User: The target is histone H3-K79 methyltransferase from Emiliania huxleyi, possibly just one domain: MLTLSQRLQSASNLLSSAYVDSYSDRMMVGRRAQLGESMVWRSTLSAEPDNGHLTYGEFDLAFFGALVDRALARPAGRREPETFVDVGSGCGRLVLAASCVWPELARAAGVETCADLHMMAVRAQARASLPRCDFVHGDALQAMREGGPLDDATVVFCYSSAWASEGGALTDFSELVGCCCLPGCRVVVTDKWLECDGSCGEFALIDEVEGPNRETGGSVGYIYEFEMKNKSLAFAIRGAPSGHRAPSGQSMHGNW

The starting design is an 85-residue minibinder: MDDLFAAFRRALDSIPDDEEAFLYLWREFRKSVLAARLLLEGEERRRYIREAARRMREFFEANRDRVGRYVEEYGVMEVVEELER

The predicted pose of the binder on its target:
């Protein structure tokens, strides 16, 4: 049985051969997409765009591995089936990596609004021959459709460091995942945090993991579990209650 | 909106497990409200959400025998009533 580090190395090797586009080319397409995405994605509920001084950077694979490995570590043991979804998947690197690192995933999917990045992901998937990867070209409306990628998601990832927020809170994204995901879904975000109290349910902070960011030097990943408001039912499903301090005073339901 | 509640009627008819049916209804209702927030503006948005909430409340009331337990257990009526205001 391969270790996580060995599987991450295998994923890194696969990724290096899956993309014909240079790192510079992917960065330029990502930069243009971030400007366009923030104008469209957040037009009705967004805080100010956060994209003007940040560039699309590729997420560190070891940090990704640590975050998702933690999100998959459940008190009652591994949930089956597990389905991974990257919201804002870009050129698809993390979706392909997830499929490679955790071959037992029933599905690894990505949702991306930029057509050029989406097509890079589709082509990279074809070169990598990873059959359990799905890429959706679309925005929040496409992600939330009946039968859409989030309906059966058990781990959701968002590289949110450059996303618009309200004082650090990912209000729109929290609403999206709270409306779409089933109880017990684990949600990972970076450098910004989920709204822990919402009309759709609440997010319990499970862990924080520190790691690198190639553009800014350091980053924190936050790992949440989604719960419906009826905690007695959610508690029975999960096996044990967990009280956990919300990051940066964001909890409206925390009492720690 | 008529399409949404037609789908809800079909779901109650086709999903025999009451909790499964309730979770489907609630998830699709929440998605409709979010879609309205993203697609509509101003008074049009407010009217749509208020009307959807009114119809959701009436739908839950009319189908209390199937889903009333879960409406109470999940505490969703408070949310619906707030949206209706």
């Amino acid at each position: 049985m391969l270790t996580l580090s060995q599987r991450l190395q295998s994923a890194s090797n696969l990724l290096s051969s899956a993309y014909v586009d240079s790192y510079s080319d992917r960065m330029m397409v990502g930069r243009r997409a971030q400007l366009g995405e923030s104008m469209v994605w957040r037009s009705t509920l967004s805080a100010e765009p956060d994209n003007g001084h940040l560039t699309y950077g590729e997420f560190d694979l070891a940090f990704f591995g640590a975050l998702v490995d933690r999100a998959l570590a459940r008190p009652a043991g591994r949930r089956e089936p597990e389905t991974f979804v990257d919201v804002g998947s870009g050129c698809g690197r993390l979706v392909l990596a997830a499929s490679c690192v955790w071959p037992e995933l029933a599905r690894a999917a990505g949702v991306e609004t930029c057509a050029d990045l989406h097509m890079m992901a589709v082509r990279a998937q074809a070169r990598a021959s990873l059959p359990r990867c799905d890429f959706v070209h679309g925005d929040a409306l496409q992600a939330m459709r009946e039968g859409g990628p989030l309906d059966d998601a058990t781990v959701v990832f968002c590289y949110s460091s450059a996303w618009a927020s309200e004082g650090g809170a990912l209000t729109d994204f929290s609403e999206l995942v709270g409306c779409c995901c089933l109880p017990g879904c684990r949600v990972v975000v970076t450098d910004k945090w989920l709204e822990c109290d919402g009309s759709c349910g609440e997010f319990a902070l499970i862990d924080e993991v520190e790691g690198p960011n190639r553009e800014t030097g350091g980053s924190v990943g936050y790992i949440y579990e989604f719960e419906m408001k009826n905690k007695s039912l959610a508690f029975a499903i999960r096996g044990a209650p967990s009280g956990h301090r919300a990051p940066s005073g964001q909890s409206m339901h925390g009492n720690w | 909106m008529d399409d949404l509640f037609a789908a809800f009627r079909r779901a109650l008819d086709s999903i025999p497990d009451d909790e499964e049916a309730f979770l489907y209804l609630w998830r699709e209702f929440r998605k409709s409200v979010l879609a309205a927030r993203l697609l509509l503006e101003g008074e049009e948005r407010r009217r749509y959400i208020r009307e959807a909430a009114r119809r959701m409340r009436e739908f839950f009331e009319a189908n209390r025998d199937r889903v009333g337990r879960y409406v109470e257990e999940y505490g969703v009526m408070e949310v619906v009533e707030e949206l209706e205001r």

Where do they meet?

Expert: Binder helix 2 lies across a patch formed by target L141, M144, C179 and C180, bordered by the acidic E146, D151 and E175. Binder helix 3 reaches target M228. Every structure and binding effect described here is a computational prediction, not a measurement. Each step starts from the baseline, the best design so far.

User: Binder R30, on helix 2, hydrogen-bonds to the backbone of target G178 and C200 and rests against C179 and C200. Is R30D expected to keep, gain or lose binding?

Expert: Likely to lose it. No reliable pose emerges. Aspartate is shorter and its side chain cannot donate hydrogen bonds, which probably costs it those backbone contacts.

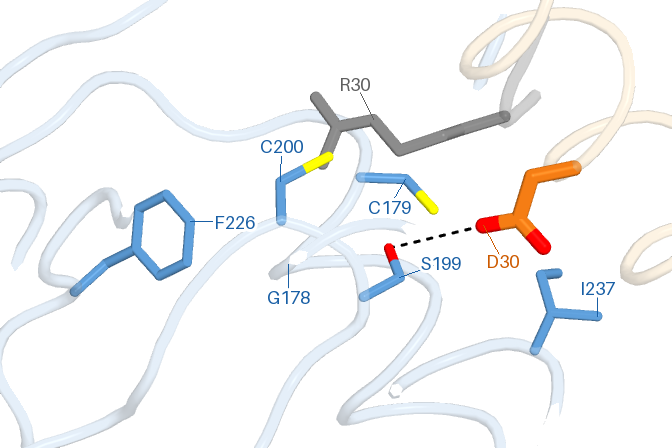
R30D near target G178, C179 and C200, with the old side chain gray, the new one orange and target residues blue. Here and below, any dashes link polar atoms that lie close in one sampled model; a bond that most other predictions lack is treated as absent in the text.

User: Binder Y74, on helix 3, leans on target M228. Does Y74M impair binding?

Expert: Yes, predicted binding is impaired, and the binder's placement becomes uncertain. A flat ring may cover M228 better than a flexible chain does.

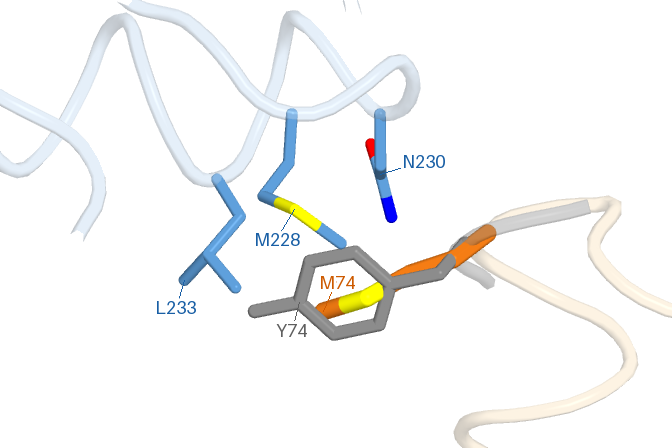
Y74M laid onto the earlier pose, with target M228, N230 and L233.

User: On helix 2, binder R27 hydrogen-bonds to the backbone of target D151 and touches C180 and L182, while binder L38 meets target L141. Is the effect of R27Y+L38D positive, negative or null?

Expert: Strongly negative in the prediction, with no dependable pose. Losing arginine near an acid could be responsible, as could putting a charge against leucine. This step cannot separate them.

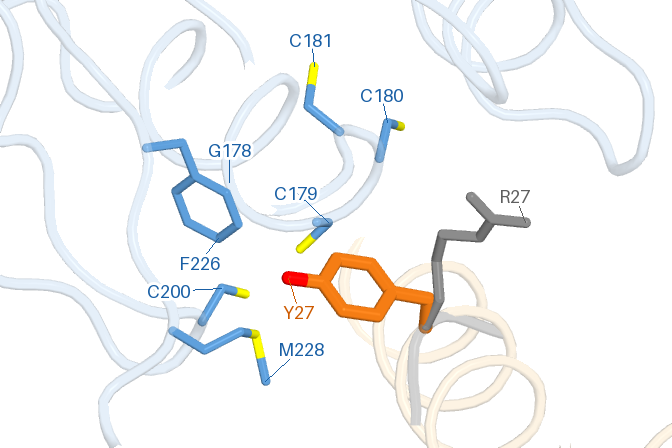
R27Y laid onto the earlier pose, with target C179, C180 and M228.

User: Back at the binder ring against target M228, is Y74A enhancing, neutral or detrimental?

Expert: Detrimental to computed affinity. The complex is unresolved, but alanine is presumably too small to replace the ring's packing.

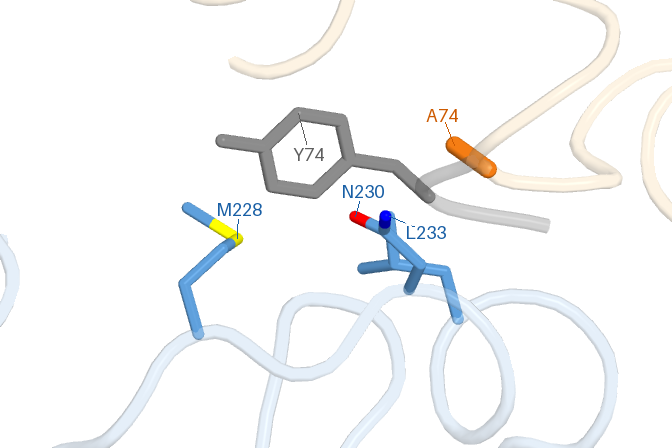
Y74A with target M228, N230 and L233.

User: Does R27L alone, replacing the binder arginine beside target D151, keep, gain or lose binding?

Expert: It is expected to lose a great deal. There is no trustworthy pose to inspect, but leucine offers neither charge nor a side-chain hydrogen bond, suggesting that hydrophobic contact is insufficient here.

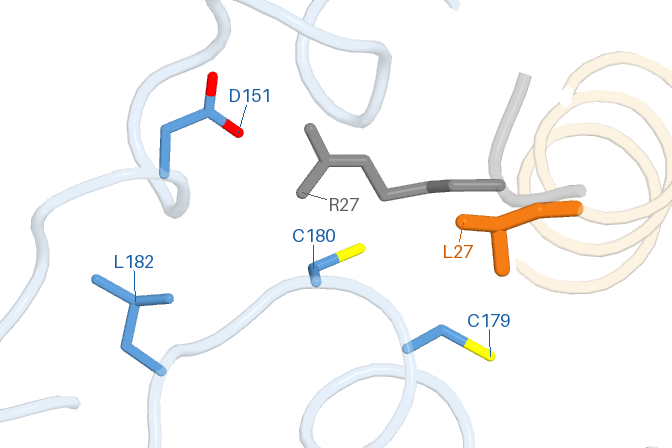
R27L with target D151, C180 and L182.

User: Binder K31, on helix 2, forms a salt bridge with target D151, hydrogen-bonds to the M144 backbone and lies along M144 and C180. Does K31V impair binding?

Expert: Yes, severely, by prediction. The binder finds no convincing position. Short, branched valine probably loses both the packing of lysine's stem and the polar contacts of its tip.

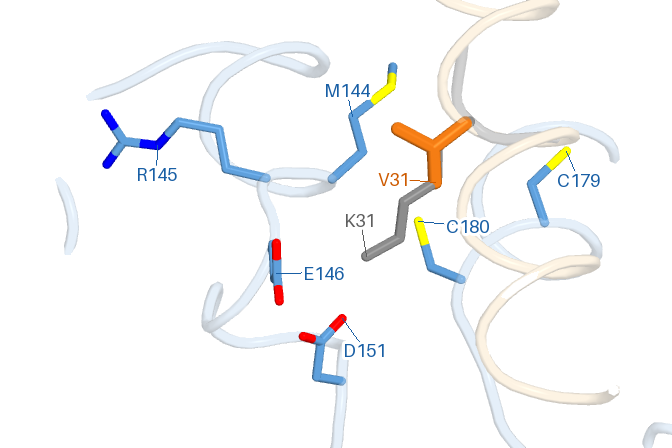
K31V laid onto the earlier pose, with target M144, D151 and C180.

User: Binder A7, on helix 1, has no consistent contact with the target. Is A7R positive, negative or null?

Expert: Positive for predicted affinity. R7 makes a salt bridge with target E146, apparently spanning a gap that alanine cannot. A7R joins the baseline.

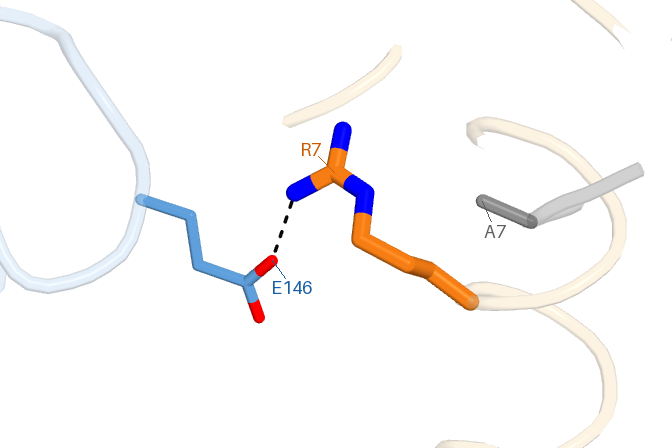
A7R with target E146.

User: How would you classify L38V, which shortens the binder side chain touching target L141?

Expert: About neutral for modelled binding. The pose shifts, and V38 meets target W41 instead. One hydrophobic contact may compensate for the other. The baseline keeps L38.

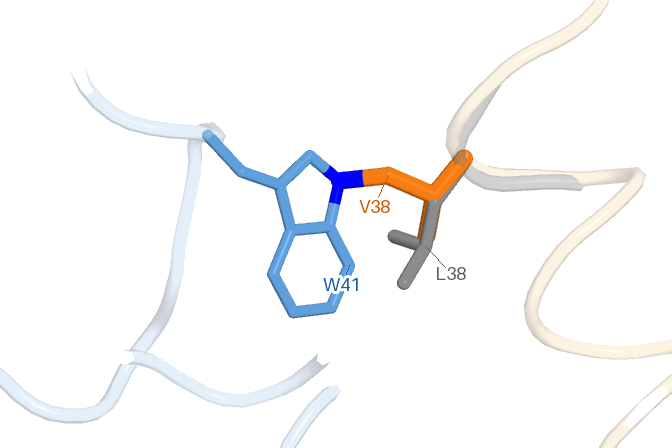
L38V with target W41, the old binder laid onto the new pose.

User: Binder E28, on helix 2, touches target E146 and sits near the like charges of E146 and D151. Binder Y74 covers target M228. Should E28R+Y74R keep, gain or lose binding?

Expert: Likely to lose heavily, and no clear pose results. Reversing the charge at 28 looks attractive, but it comes with removal of a tyrosine whose other replacements fare poorly. The effect of E28R alone remains unknown.

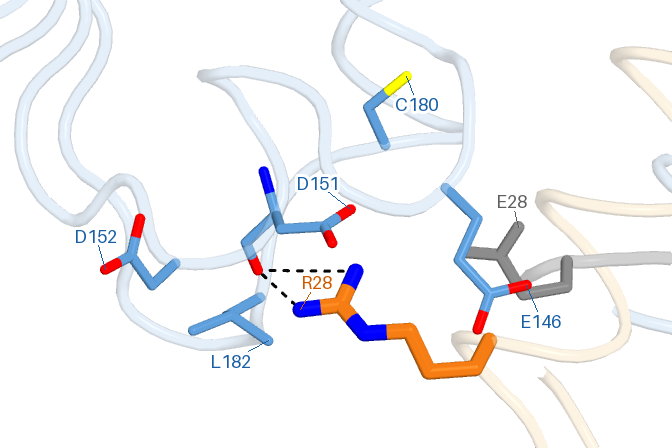
E28R with target E146, D151 and D152.

User: Does K31Y, replacing the binder lysine between target M144 and D151, impair binding?

Expert: Yes, expected binding falls sharply, leaving no reliable arrangement. Since both a small and a large uncharged residue do badly, the positive tip is probably what matters.

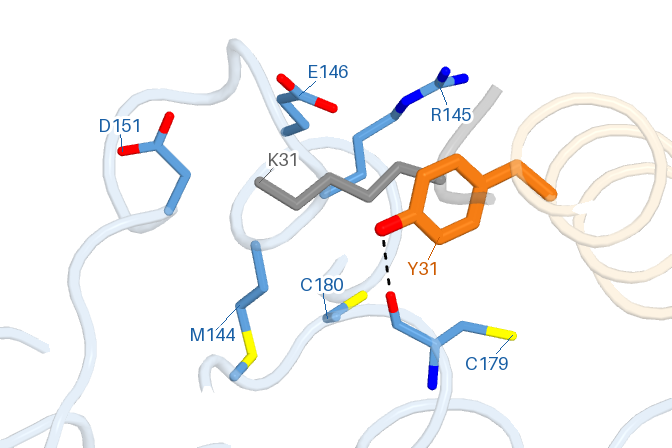
K31Y with target M144, D151 and C180.

User: Is R30K positive, negative or null, given the binder arginine's bonds to the backbone of target G178 and C200?

Expert: Positive, as computed. K30 keeps those bonds and the packing against target C179 and C200. Unlike aspartate, it remains a long, positive donor, though the contacts do not explain its advantage over arginine. The baseline is now A7R+R30K.

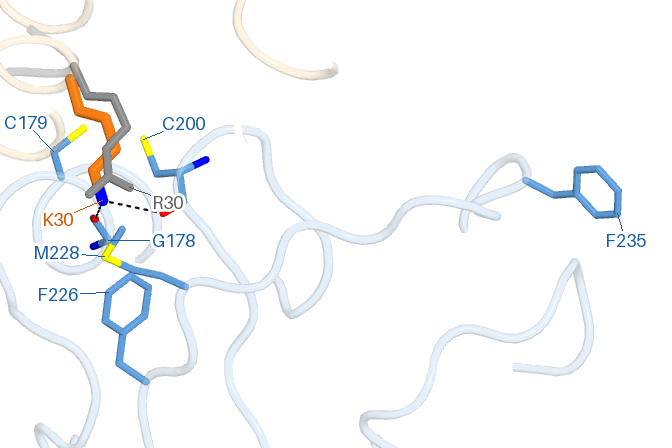
R30K with target G178, C179 and C200.

User: Binder L34, on helix 2, nestles among target M144, E175 and C179. Is L34M enhancing, neutral or detrimental?

Expert: Predicted to be roughly neutral. M34 has the same neighbours, while binder Y24 stops packing against target E146. Methionine seems an adequate hydrophobic substitute, but L34 stays.

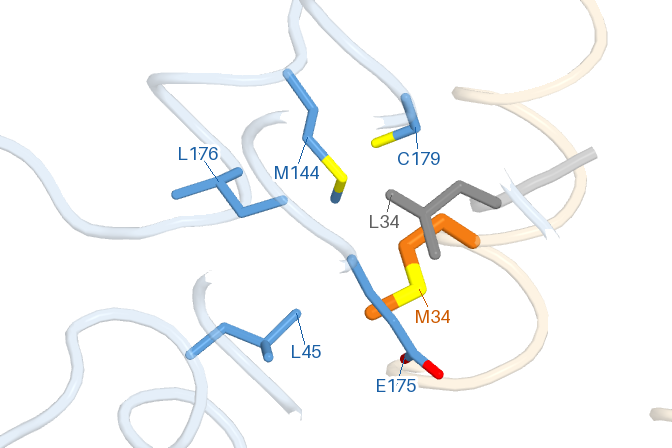
L34M with target M144, E175 and C179.

User: Would L34F, placing a ring among those same target residues, keep, gain or lose binding?

Expert: Likely to keep it. F34 also reaches target L176, while binder R7 loses its packing against target E146. The site appears to tolerate extra bulk without rewarding it, and the baseline is unchanged.

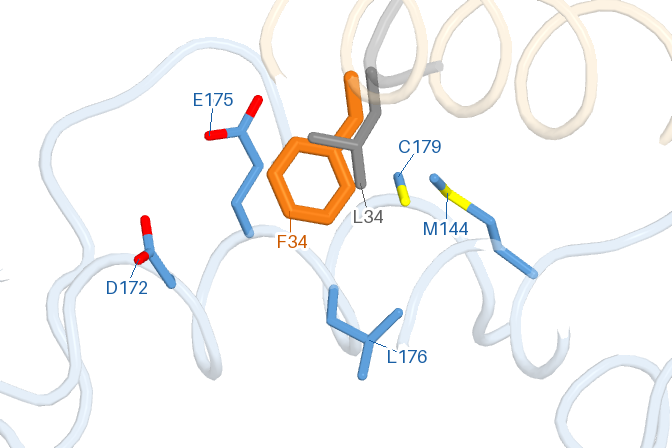
L34F with target M144, L176 and C179.

User: Binder R37, on helix 2, forms a salt bridge with target E175. Does R37K impair binding?

Expert: No, it improves predicted binding. K37 makes the same salt bridge, so the contacts leave the gain unexplained. The baseline becomes A7R+R30K+R37K.

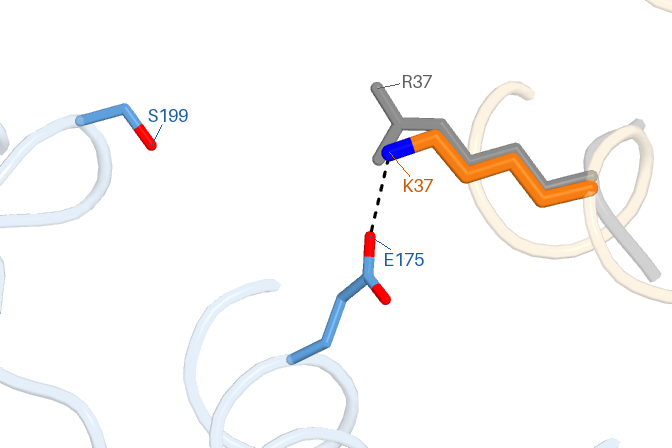
R37K with target E175 and S199.

User: Binder R27 now has a salt bridge to target D151 as well as its backbone bond, and touches C180. Is R27M positive, negative or null?

Expert: Strongly negative for computed affinity. M27 lies against target C180, C181 and M228 but lets go of D151. Binder E28 also loses its packing with target E146, and binder K31 its bond to the target R145 backbone. Arginine's hold on D151 may help position this whole stretch of helix, and it stays.

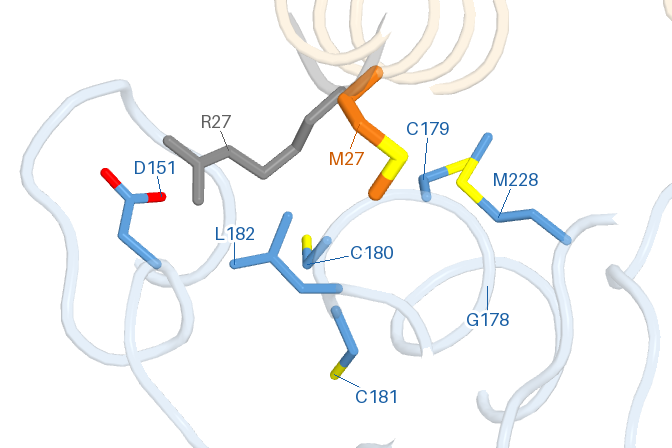
R27M with target D151, C180, C181 and M228.

User: Binder L38 rests on target L141, and binder V76, on helix 4, grazes target M228. How would you classify L38Y+V76L?

Expert: Enhancing, according to the prediction. Y38 spreads over target A140, L141 and M144, while L76 only brushes target K231. The pose shifts, bringing binder W26 and K30 against target L233, and binder V33 against target F235. Broader hydrophobic contact plausibly explains the gain, though neither swap can be credited alone. Both enter the baseline.

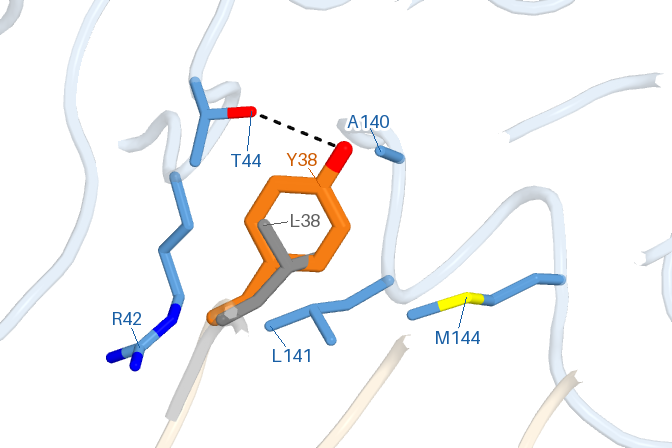
L38Y with target A140, L141 and M144, the old binder laid onto the new pose.

User: Which design ranks best overall?

Expert: A7R+R30K+R37K+L38Y+V76L, which is predicted to bind far better than the start: MDDLFARFRRALDSIPDDEEAFLYLWREFKKSVLAAKYLLEGEERRRYIREAARRMREFFEANRDRVGRYVEEYGLMEVVEELER

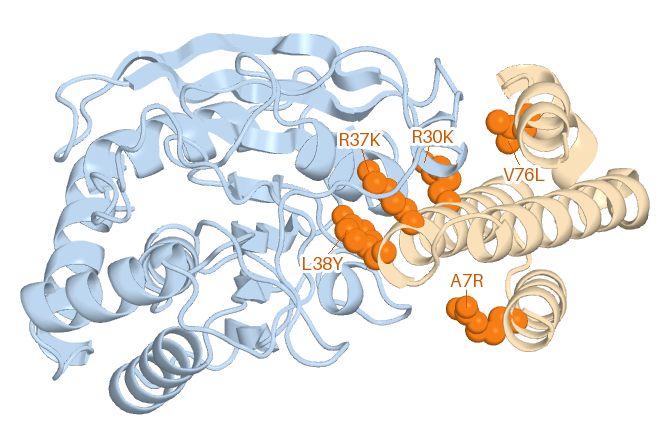
The final complex, target pale blue and binder pale orange, with side chains that differ from the start as orange spheres.

User: What does this target want from a binder?

Expert: The predictions favor a helix with a hydrophobic patch and long, positive side chains beside it. Binder R27 and K31 appear most critical, each pairing with target D151 and bonding to the target backbone. Lysine is preferred over arginine at binder 30, facing the target G178 backbone, and at binder 37, which pairs with target D172 and E175 in the final model. Arginine at binder 7 engages target E146.

For packing, binder 34 accepts leucine, methionine or phenylalanine, and tyrosine is the best residue tried at binder 74, against target M228. Binder Y38, over target A140, L141 and M144, is favored in combination with L76. The predictions argue against uncharged replacements at binder 27 or 31, aspartate at 30, and removing the ring at 74.